# Tuning a helical minibinder against an ABC transporter ATP-binding protein

The binder covers a surface of loops and helices on its target, an ABC transporter ATP-binding protein. Exposed aromatic and aliphatic side chains lie there among polar and charged groups, and the second and third helices of the 79-residue binder rest across them.

Target sequence: MTEQDSPVQGRAAGAESSAPAPALEVRDLSLRIGGAQILEDISLTVPRGQIVGVIGPNGAGKTTLFNLVSGVHAPTSGQVLLGGRDLTRSSITQRANAGLGRTFQTSSLFPGLTVHENARLAAQVTEGRAISLFSFPRRGDAASRRASELLEEVGLAHRAEHRAGDLPHGDKRKLEIAMLLATDPQVVLLDEPMAGVASGDVPGLTEVIRGLHRDHGCTVLMVEHHMEVLLGLVERVAVLHFGHLLAMDTPEAVMADPTVQSAYLGETV

Starting binder: DLAELLEELIEEFPDASEEELEKEYAKIGKYMYEYLASKNLEGGGGDEEEDEKLEKLYKKAQEKFEERWEEIEEEEEEQ

Computed backbone of the complex, before any changes:
Amino acid sequence: MTEQDSPVQGRAAGAESSAPAPALEVRDLSLRIGGAQILEDISLTVPRGQIVGVIGPNGAGKTTLFNLVSGVHAPTSGQVLLGGRDLTRSSITQRANAGLGRTFQTSSLFPGLTVHENARLAAQVTEGRAISLFSFPRRGDAASRRASELLEEVGLAHRAEHRAGDLPHGDKRKLEIAMLLATDPQVVLLDEPMAGVASGDVPGLTEVIRGLHRDHGCTVLMVEHHMEVLLGLVERVAVLHFGHLLAMDTPEAVMADPTVQSAYLGETV
Amino acid sequence: DLAELLEELIEEFPDASEEELEKEYAKIGKYMYEYLASKNLEGGGGDEEEDEKLEKLYKKAQEKFEERWEEIEEEEEEQ
């Protein structure tokens, strides 16, 4: 590839040795509320097209980290960078427009609308930005077709006309992921997506999450309580404990770390 | 206020061109989705009563759009 005047930017192949900026970077991120230090000096990166996990006991600061990255709260100090751009002071809307998507622990859907209509609403946001004479509001419009495609990908096509509120919990998570994909995100924050999901449904939801990066090229930061949920999905795991980054390593190294085991107070990591 | 916008649309649905209908339909869909995003980012948890109200208004507005689309199609076929 090119050397001096290489538009390192224009090396379309992405196979070059030069690594692009991480898809997501958090630098020395701290948050103090009312004198209480909630997070202190958190630094981590999520390389493009990878899934990185964050685990920790309750109260470790996992949700706070996601709130700072998504812009719900402003940090006391430190930076949040998306694709190398410093978005620390940008609004939630500006970060979303820059390609940041997020799910939450709580439901992100209209329970009284159908599964398909929830997906179509999300798809219409992308289609609505580019007003097109071919984007009609009737059956078979572009947003409706996109919604149907996404429901097929997450295994919900057979429930498309069902009321979304009637879905089993794991299927609601799949719908929320489909809705997120409909917005065409670059970086996805998954906030405990397996919480409340029956153990028999975990493998199916795991494959949906794997499809985010495998099939859509999304970069994923995923928060969970226990390592078991992350096994087979992530290359690296950050461990939060009382607002500090306790460890950042492979799943195997983290599970073997006595300090991490101690932070869980004898519970399973 | 999204509920007010939907109520006004239902009561006095505009005599709109095909292009105007497409823009208006995309706009209400965008606002519905933005409502979800805002609700979730403000700490999660919803107001189930407001959700139900918006869902009902949204479906009524959709019926108005569908009716107008059918009228446009009939007008074009009669030419």

All structures and binding effects described here are computed, not measured. Each variant is built on the best design so far and compared with it.

## E22->K, Y33->V and L41->I

Together, E22->K, Y33->V and L41->I are predicted to be deleterious. Binder E22 packs against target F136, whereas lysine finds no steady partner. Binder Y33 reaches target A122, V125 and T183, but the shorter valine meets only L121 and V125. At position 41, isoleucine keeps target V72 and F104 and loses I92. Reduced packing may outweigh new hydrogen bonds to target Q124 and T106, though no single mutation can be blamed. The starting design stays.

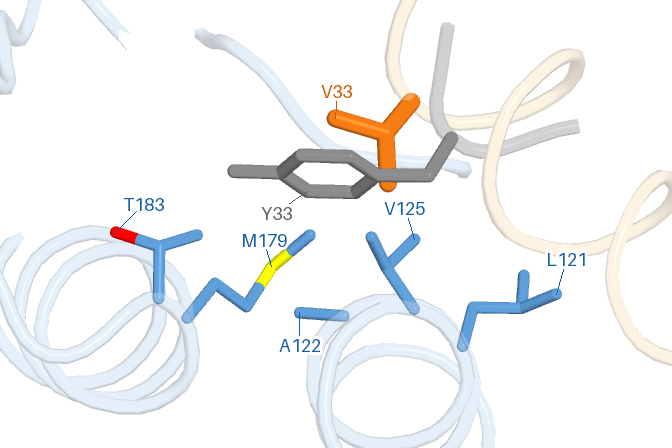
Y33->V beside target L121, A122, V125, M179 and T183, with the old side chain gray, the new one orange and target residues blue. Dashes in these pictures mark polar contacts in a single prediction; the discussion ignores those that don't recur across predictions.

## M32->Q

With M32->Q, the modelled interface deteriorates sharply, and the binder can no longer be placed reliably. The original methionine lies against target F110 and L121. Glutamine is similar in length but ends in an amide, which is probably costly to bury against these nonpolar residues. Methionine is retained.

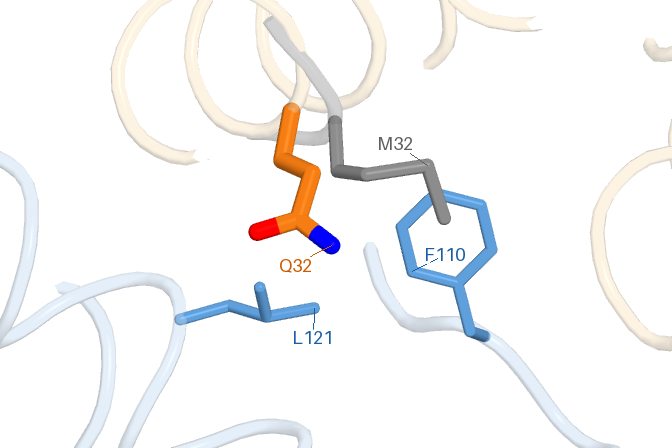
M32->Q laid onto the earlier design's pose, near target F110 and L121.

## E22->D and K59->R

The variant carrying E22->D and K59->R is superior by the score. Aspartate gives up the contact with target F136, arginine rests on target L113 as lysine did, and binder Y25 loses its packing on target P137. Both mutations preserve charge, and these contacts do not explain the gain. The pair is carried forward.

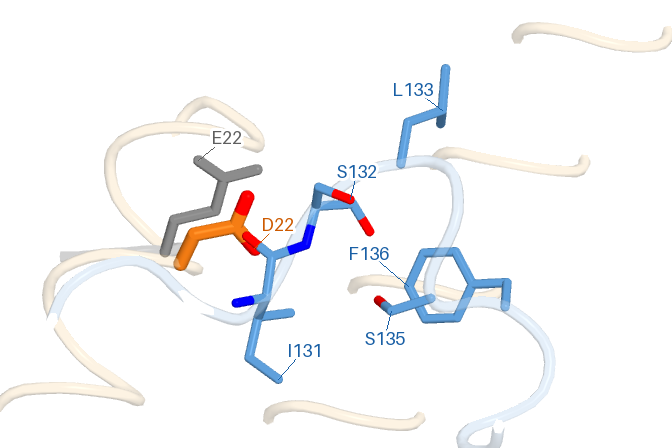
E22->D beside target I131, S132, L133, S135 and F136.

## L36->Y and E76->D

Combining L36->Y with E76->D is predicted to be strongly deleterious. Binder L36 nestles against target S108, L109 and F110. Tyrosine trades L109 for M179, the binder shifts, and its Y35 leaves target F110. Neither acid at position 76 holds a steady contact, so crowding by the larger ring is the likelier cause, although it is not tested alone. Both mutations are dropped.

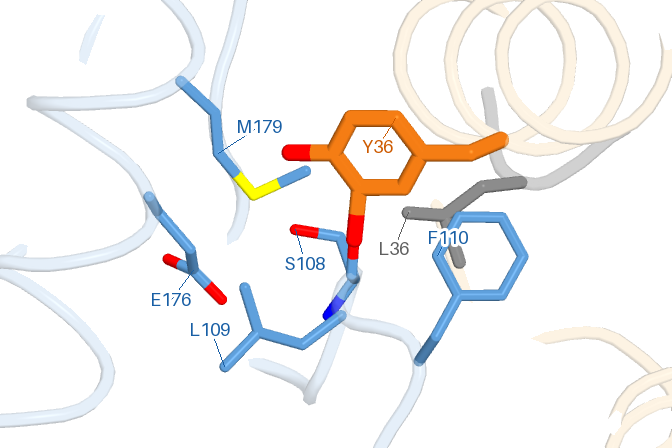
L36->Y among target S108, L109, F110, E176 and M179.

## F65->Y

The modelled interface improves with F65->Y. Phenylalanine has no lasting contact with the target, but tyrosine hydrogen-bonds to the backbone of target G140. The added hydroxyl plausibly anchors a ring that previously offered the target little.

Other contacts rearrange too. Binder Y25 and Y58 gain hydrogen bonds to target Q124, and binder L54 settles on target F110, while binder Y58 and Q62 release target E117. Y65 joins the best design so far.

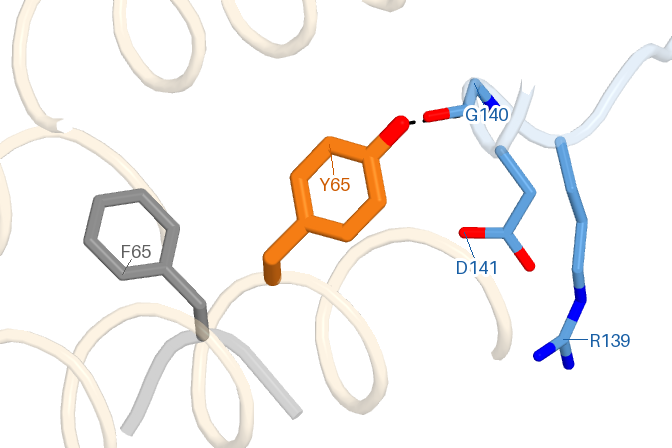
F65->Y beside target R139, G140 and D141.

## W69->Y

W69->Y yields a variant that is inferior by the score. In the best design so far, the tryptophan spans target R138 and R139, while tyrosine reaches only R139. Arginine side chains pack well against broad aromatic faces, so the smaller ring probably covers too little of this loop. Tryptophan stays.

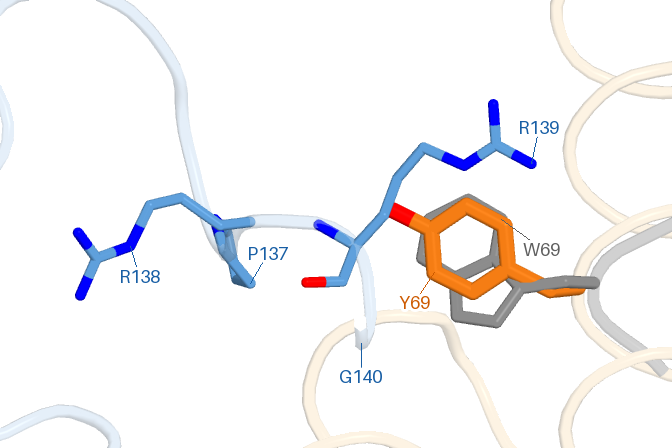
W69->Y next to target P137, R138, R139 and G140.

## D22->G and M32->V

When D22->G accompanies M32->V, the modelled interface deteriorates greatly. Position 22 only grazes the target before and after. Valine touches target F110 and L121, where methionine at this stage touches just F110, yet the binder moves. Its Y35 loses target F110, its L36 loses L109, and its N40 loses a hydrogen bond to T106. Glycine and the beta-branched valine both favor helices less than the residues they replace, so either could unsettle the second helix. Neither is kept.

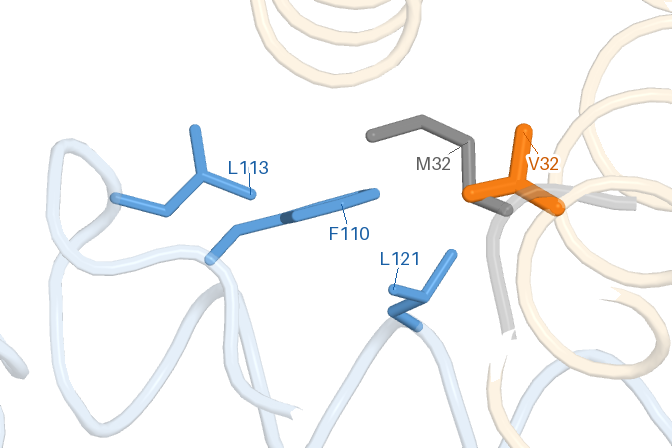
M32->V near target F110, L113 and L121.

## E55->R

On its own, E55->R is predicted to be highly deleterious. The glutamate packs along target F110, G112 and L113 and hydrogen-bonds to the G112 backbone. Arginine still touches G112 and L113 but loses both that bond and F110, and binder K30 comes off target V125. A carboxylate can accept a hydrogen bond from a backbone NH, whereas arginine's guanidinium is a donor, which may explain the poor fit. E55 remains.

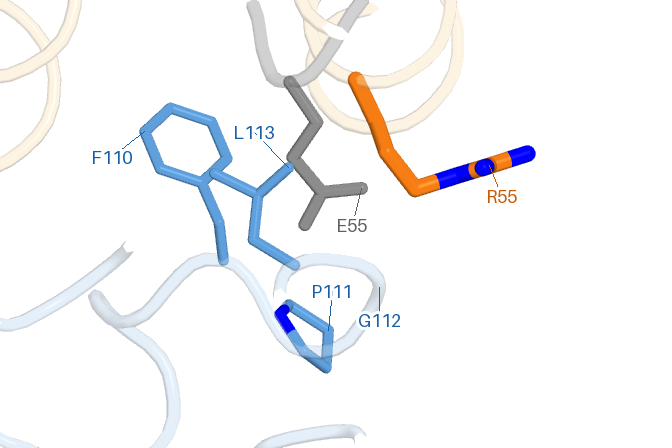
E55->R along target F110, P111, G112 and L113.

## M32->L

M32->L is predicted to be neutral. Leucine packs against target F110 just as methionine does. Set beside the glutamine result, this suggests that the site needs nonpolar bulk more than methionine in particular. With no clear gain, the design keeps M32.

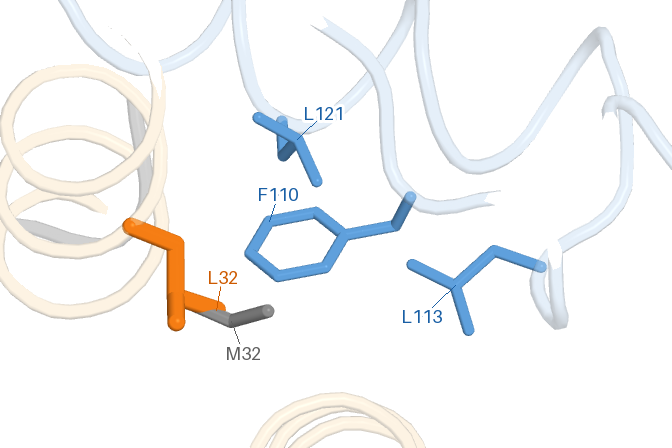
M32->L beside target F110, L113 and L121.

## L54->P and E70->M

The variant with L54->P and E70->M is far inferior by the score. Proline loses the leucine's packing on target F110, and methionine loses the glutamate's faint contact with target R139. The binder changes position, breaking the bond from its Y58 to target Q124 and the salt bridge from its R59 to target E117. Proline lacks the backbone NH that a helix needs, making it the main suspect, though its effect is not isolated. The pair is discarded.

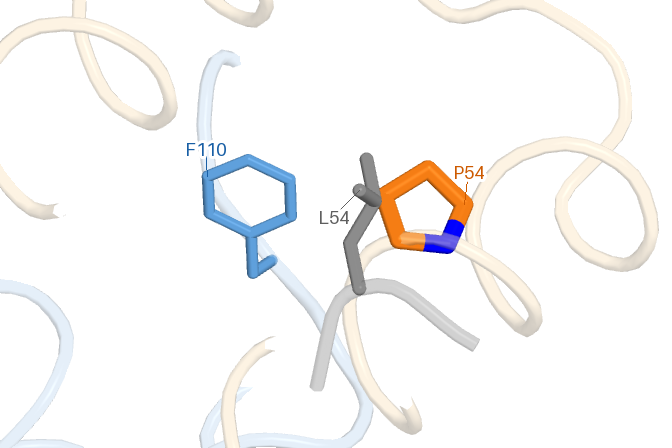
L54->P next to target F110.

## A37->Q

A37->Q leaves the modelled interface about as good as before. Alanine just brushes target F104, while the longer glutamine reaches a hydrogen bond with the backbone of target R102. That bond may only repay the cost of shedding water and fixing a flexible side chain. The best design so far retains alanine.

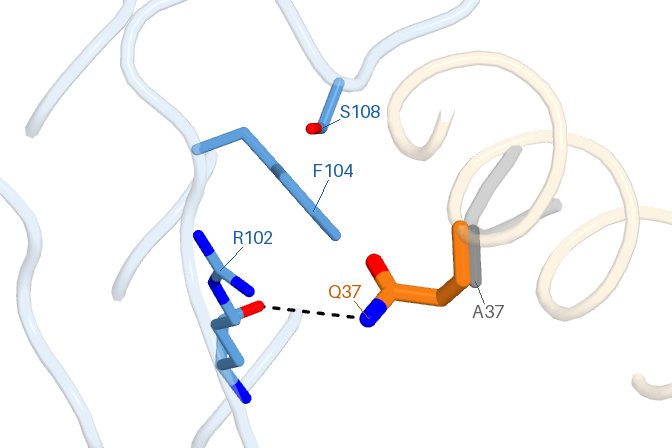
A37->Q near target R102, F104 and S108.

## Y25->F and E66->M

Pairing Y25->F with E66->M is predicted to be deleterious. Binder Y25 packs on target R120 and hydrogen-bonds to it, while its backbone bonds to target Q124. Phenylalanine keeps only a glancing contact with R120. Methionine at 66 gives up a slight contact with target R139, and binder W69 also loses its packing there. The loss could arise at either site, and neither mutation is adopted.

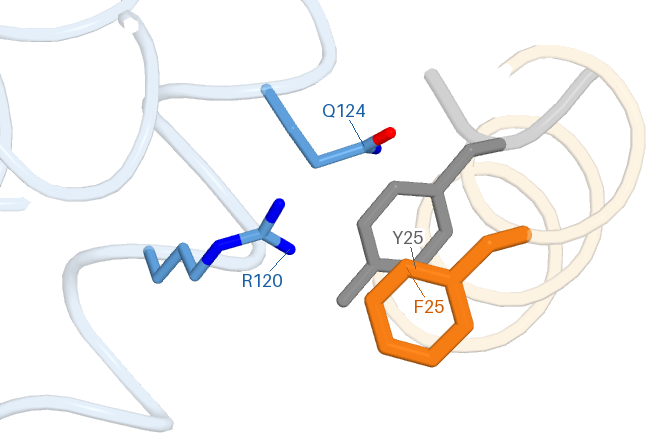
Y25->F beside target R120 and Q124.

## Y33->F and Y35->F

With Y33->F and Y35->F, the modelled interface deteriorates markedly. Binder F33 still meets target A122, V125, M179 and T183 but loses L121, and binder K30 leaves target V125. Position 35 packs on target F110 with either ring. Neither tyrosine shows a steady hydrogen bond to the target, so the contacts hardly account for so large a drop. Both tyrosines stay.

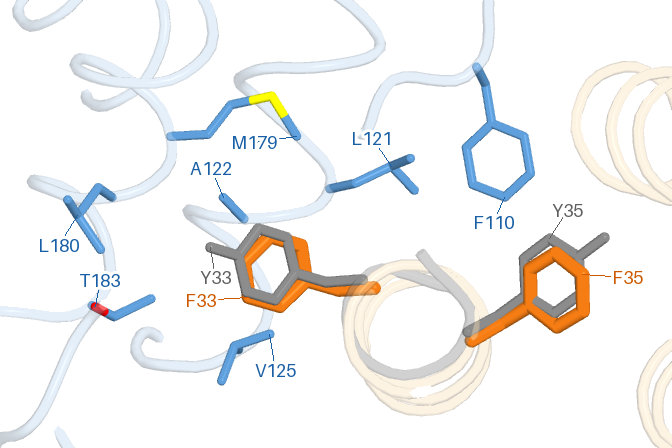
Y33->F and Y35->F with target F110, L121, A122, V125, M179, L180 and T183.

## Y25->F, A37->Q and L41->A

The combination of Y25->F, A37->Q and L41->A is predicted to be beneficial. Binder F25 loses the tyrosine's hydrogen bonds but here stays packed on target R120. Binder Q37 lightly touches target R102, F104 and S108, and A41 keeps target F104 while giving up V72 and I92. Meanwhile, binder N40 gains a hydrogen bond to the target S107 backbone, and binder Y58 and Q62 return to target E117.

A smaller residue at 41 may let the helix seat more comfortably. Still, A37->Q was neutral alone and Y25->F appeared in an inferior variant, so context may matter, and the credit belongs to the set. All three are carried forward.

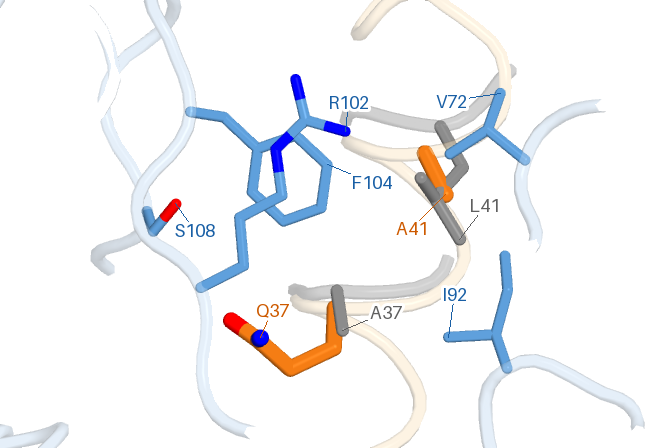
L41->A and A37->Q near target V72, I92, R102, F104 and S108.

## F25->K

F25->K makes the design much inferior by the score. Lysine leaves target R120, where the ring packed, and forms a salt bridge with target E127. Binder A26 and K30 also lose their packing on target E127 and V125, respectively. An exposed salt bridge apparently cannot replace an aromatic face against the arginine, which may also repel lysine. Phenylalanine is kept.

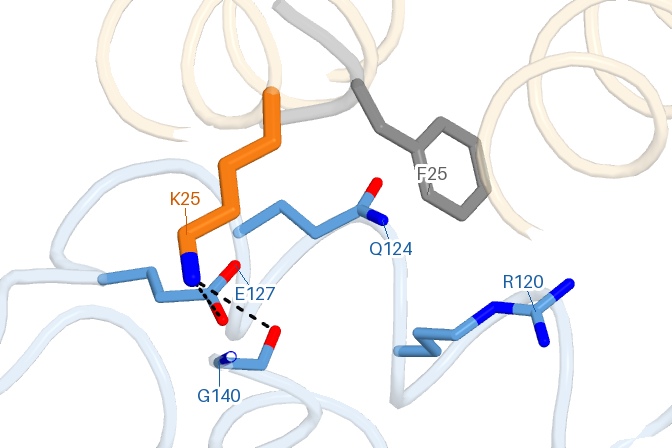
F25->K among target R120, Q124, E127 and G140.

## M32->L, N40->L and R59->L

Introducing M32->L, N40->L and R59->L together is predicted to be severely deleterious, with no dependable binding pose emerging. Before mutation, binder M32 packs on target F110, and binder N40 hydrogen-bonds to target T106, S108 and the S107 backbone. Binder R59 bonds to the target G112 backbone and forms a salt bridge with target E117. Leucine side chains can supply none of these polar interactions. Because M32->L was neutral earlier, suspicion falls on positions 40 and 59, separately or together. The variant is set aside.

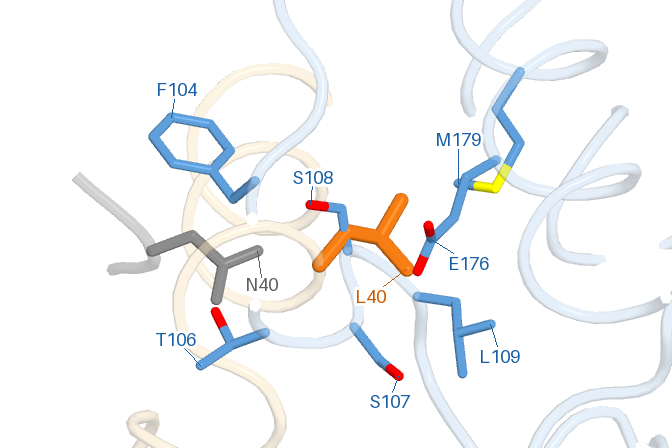
N40->L laid onto the earlier design's pose, near target F104, T106, S107, S108, L109, E176 and M179.

## The resulting design

The best design overall carries E22->D, Y25->F, A37->Q, L41->A, K59->R and F65->Y. It is far superior to the starting binder by the score, and its interface is modelled with confidence.

Final binder: DLAELLEELIEEFPDASEEELDKEFAKIGKYMYEYLQSKNAEGGGGDEEEDEKLEKLYRKAQEKYEERWEEIEEEEEEQ

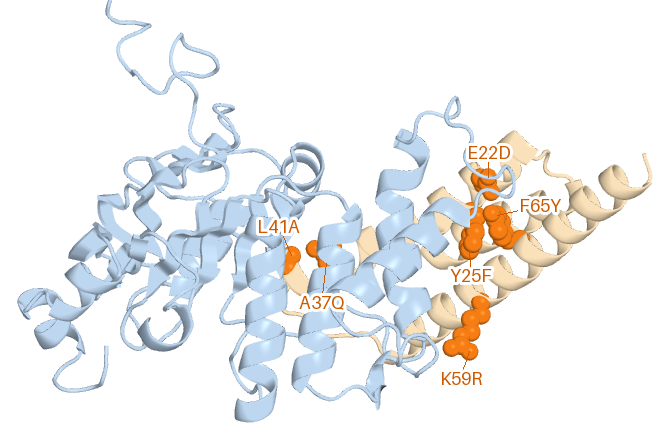
The final complex, with the target pale blue, the binder pale orange and side chains that differ from the start as orange spheres.

## What this target asks of a binder

The predictions favor close packing around target F110, supplied by binder M32, Y35, L36, L54 and E55. Position 32 accepts methionine or leucine, while binder Y33 covers the neighboring target patch of L121, A122, V125, M179 and T183. Aromatic faces suit the target's arginines, with a ring at binder position 25 against R120 and tryptophan at 69 across R138 and R139. Alanine suffices at 41, at least alongside F25 and Q37.

Around this packing, the models favor well-placed polar groups. Binder N40 engages the target loop from T106 to S108, binder E55 and R59 hold the target G112 backbone, and binder Y65 reaches the target G140 backbone. Binder Y58, R59 and Q62 gather around target E117.

The predictions disfavor glutamine at binder position 32, lysine at 25, arginine at 55 and a smaller ring at 69. Combined mutations also caution against enlarging L36, replacing the tyrosines at 33 and 35, putting proline or glycine in the helices, and exchanging the polar side chains at 40 and 59 for leucine. A new contact is expected to help most when the surrounding packing and hydrogen bonds survive it.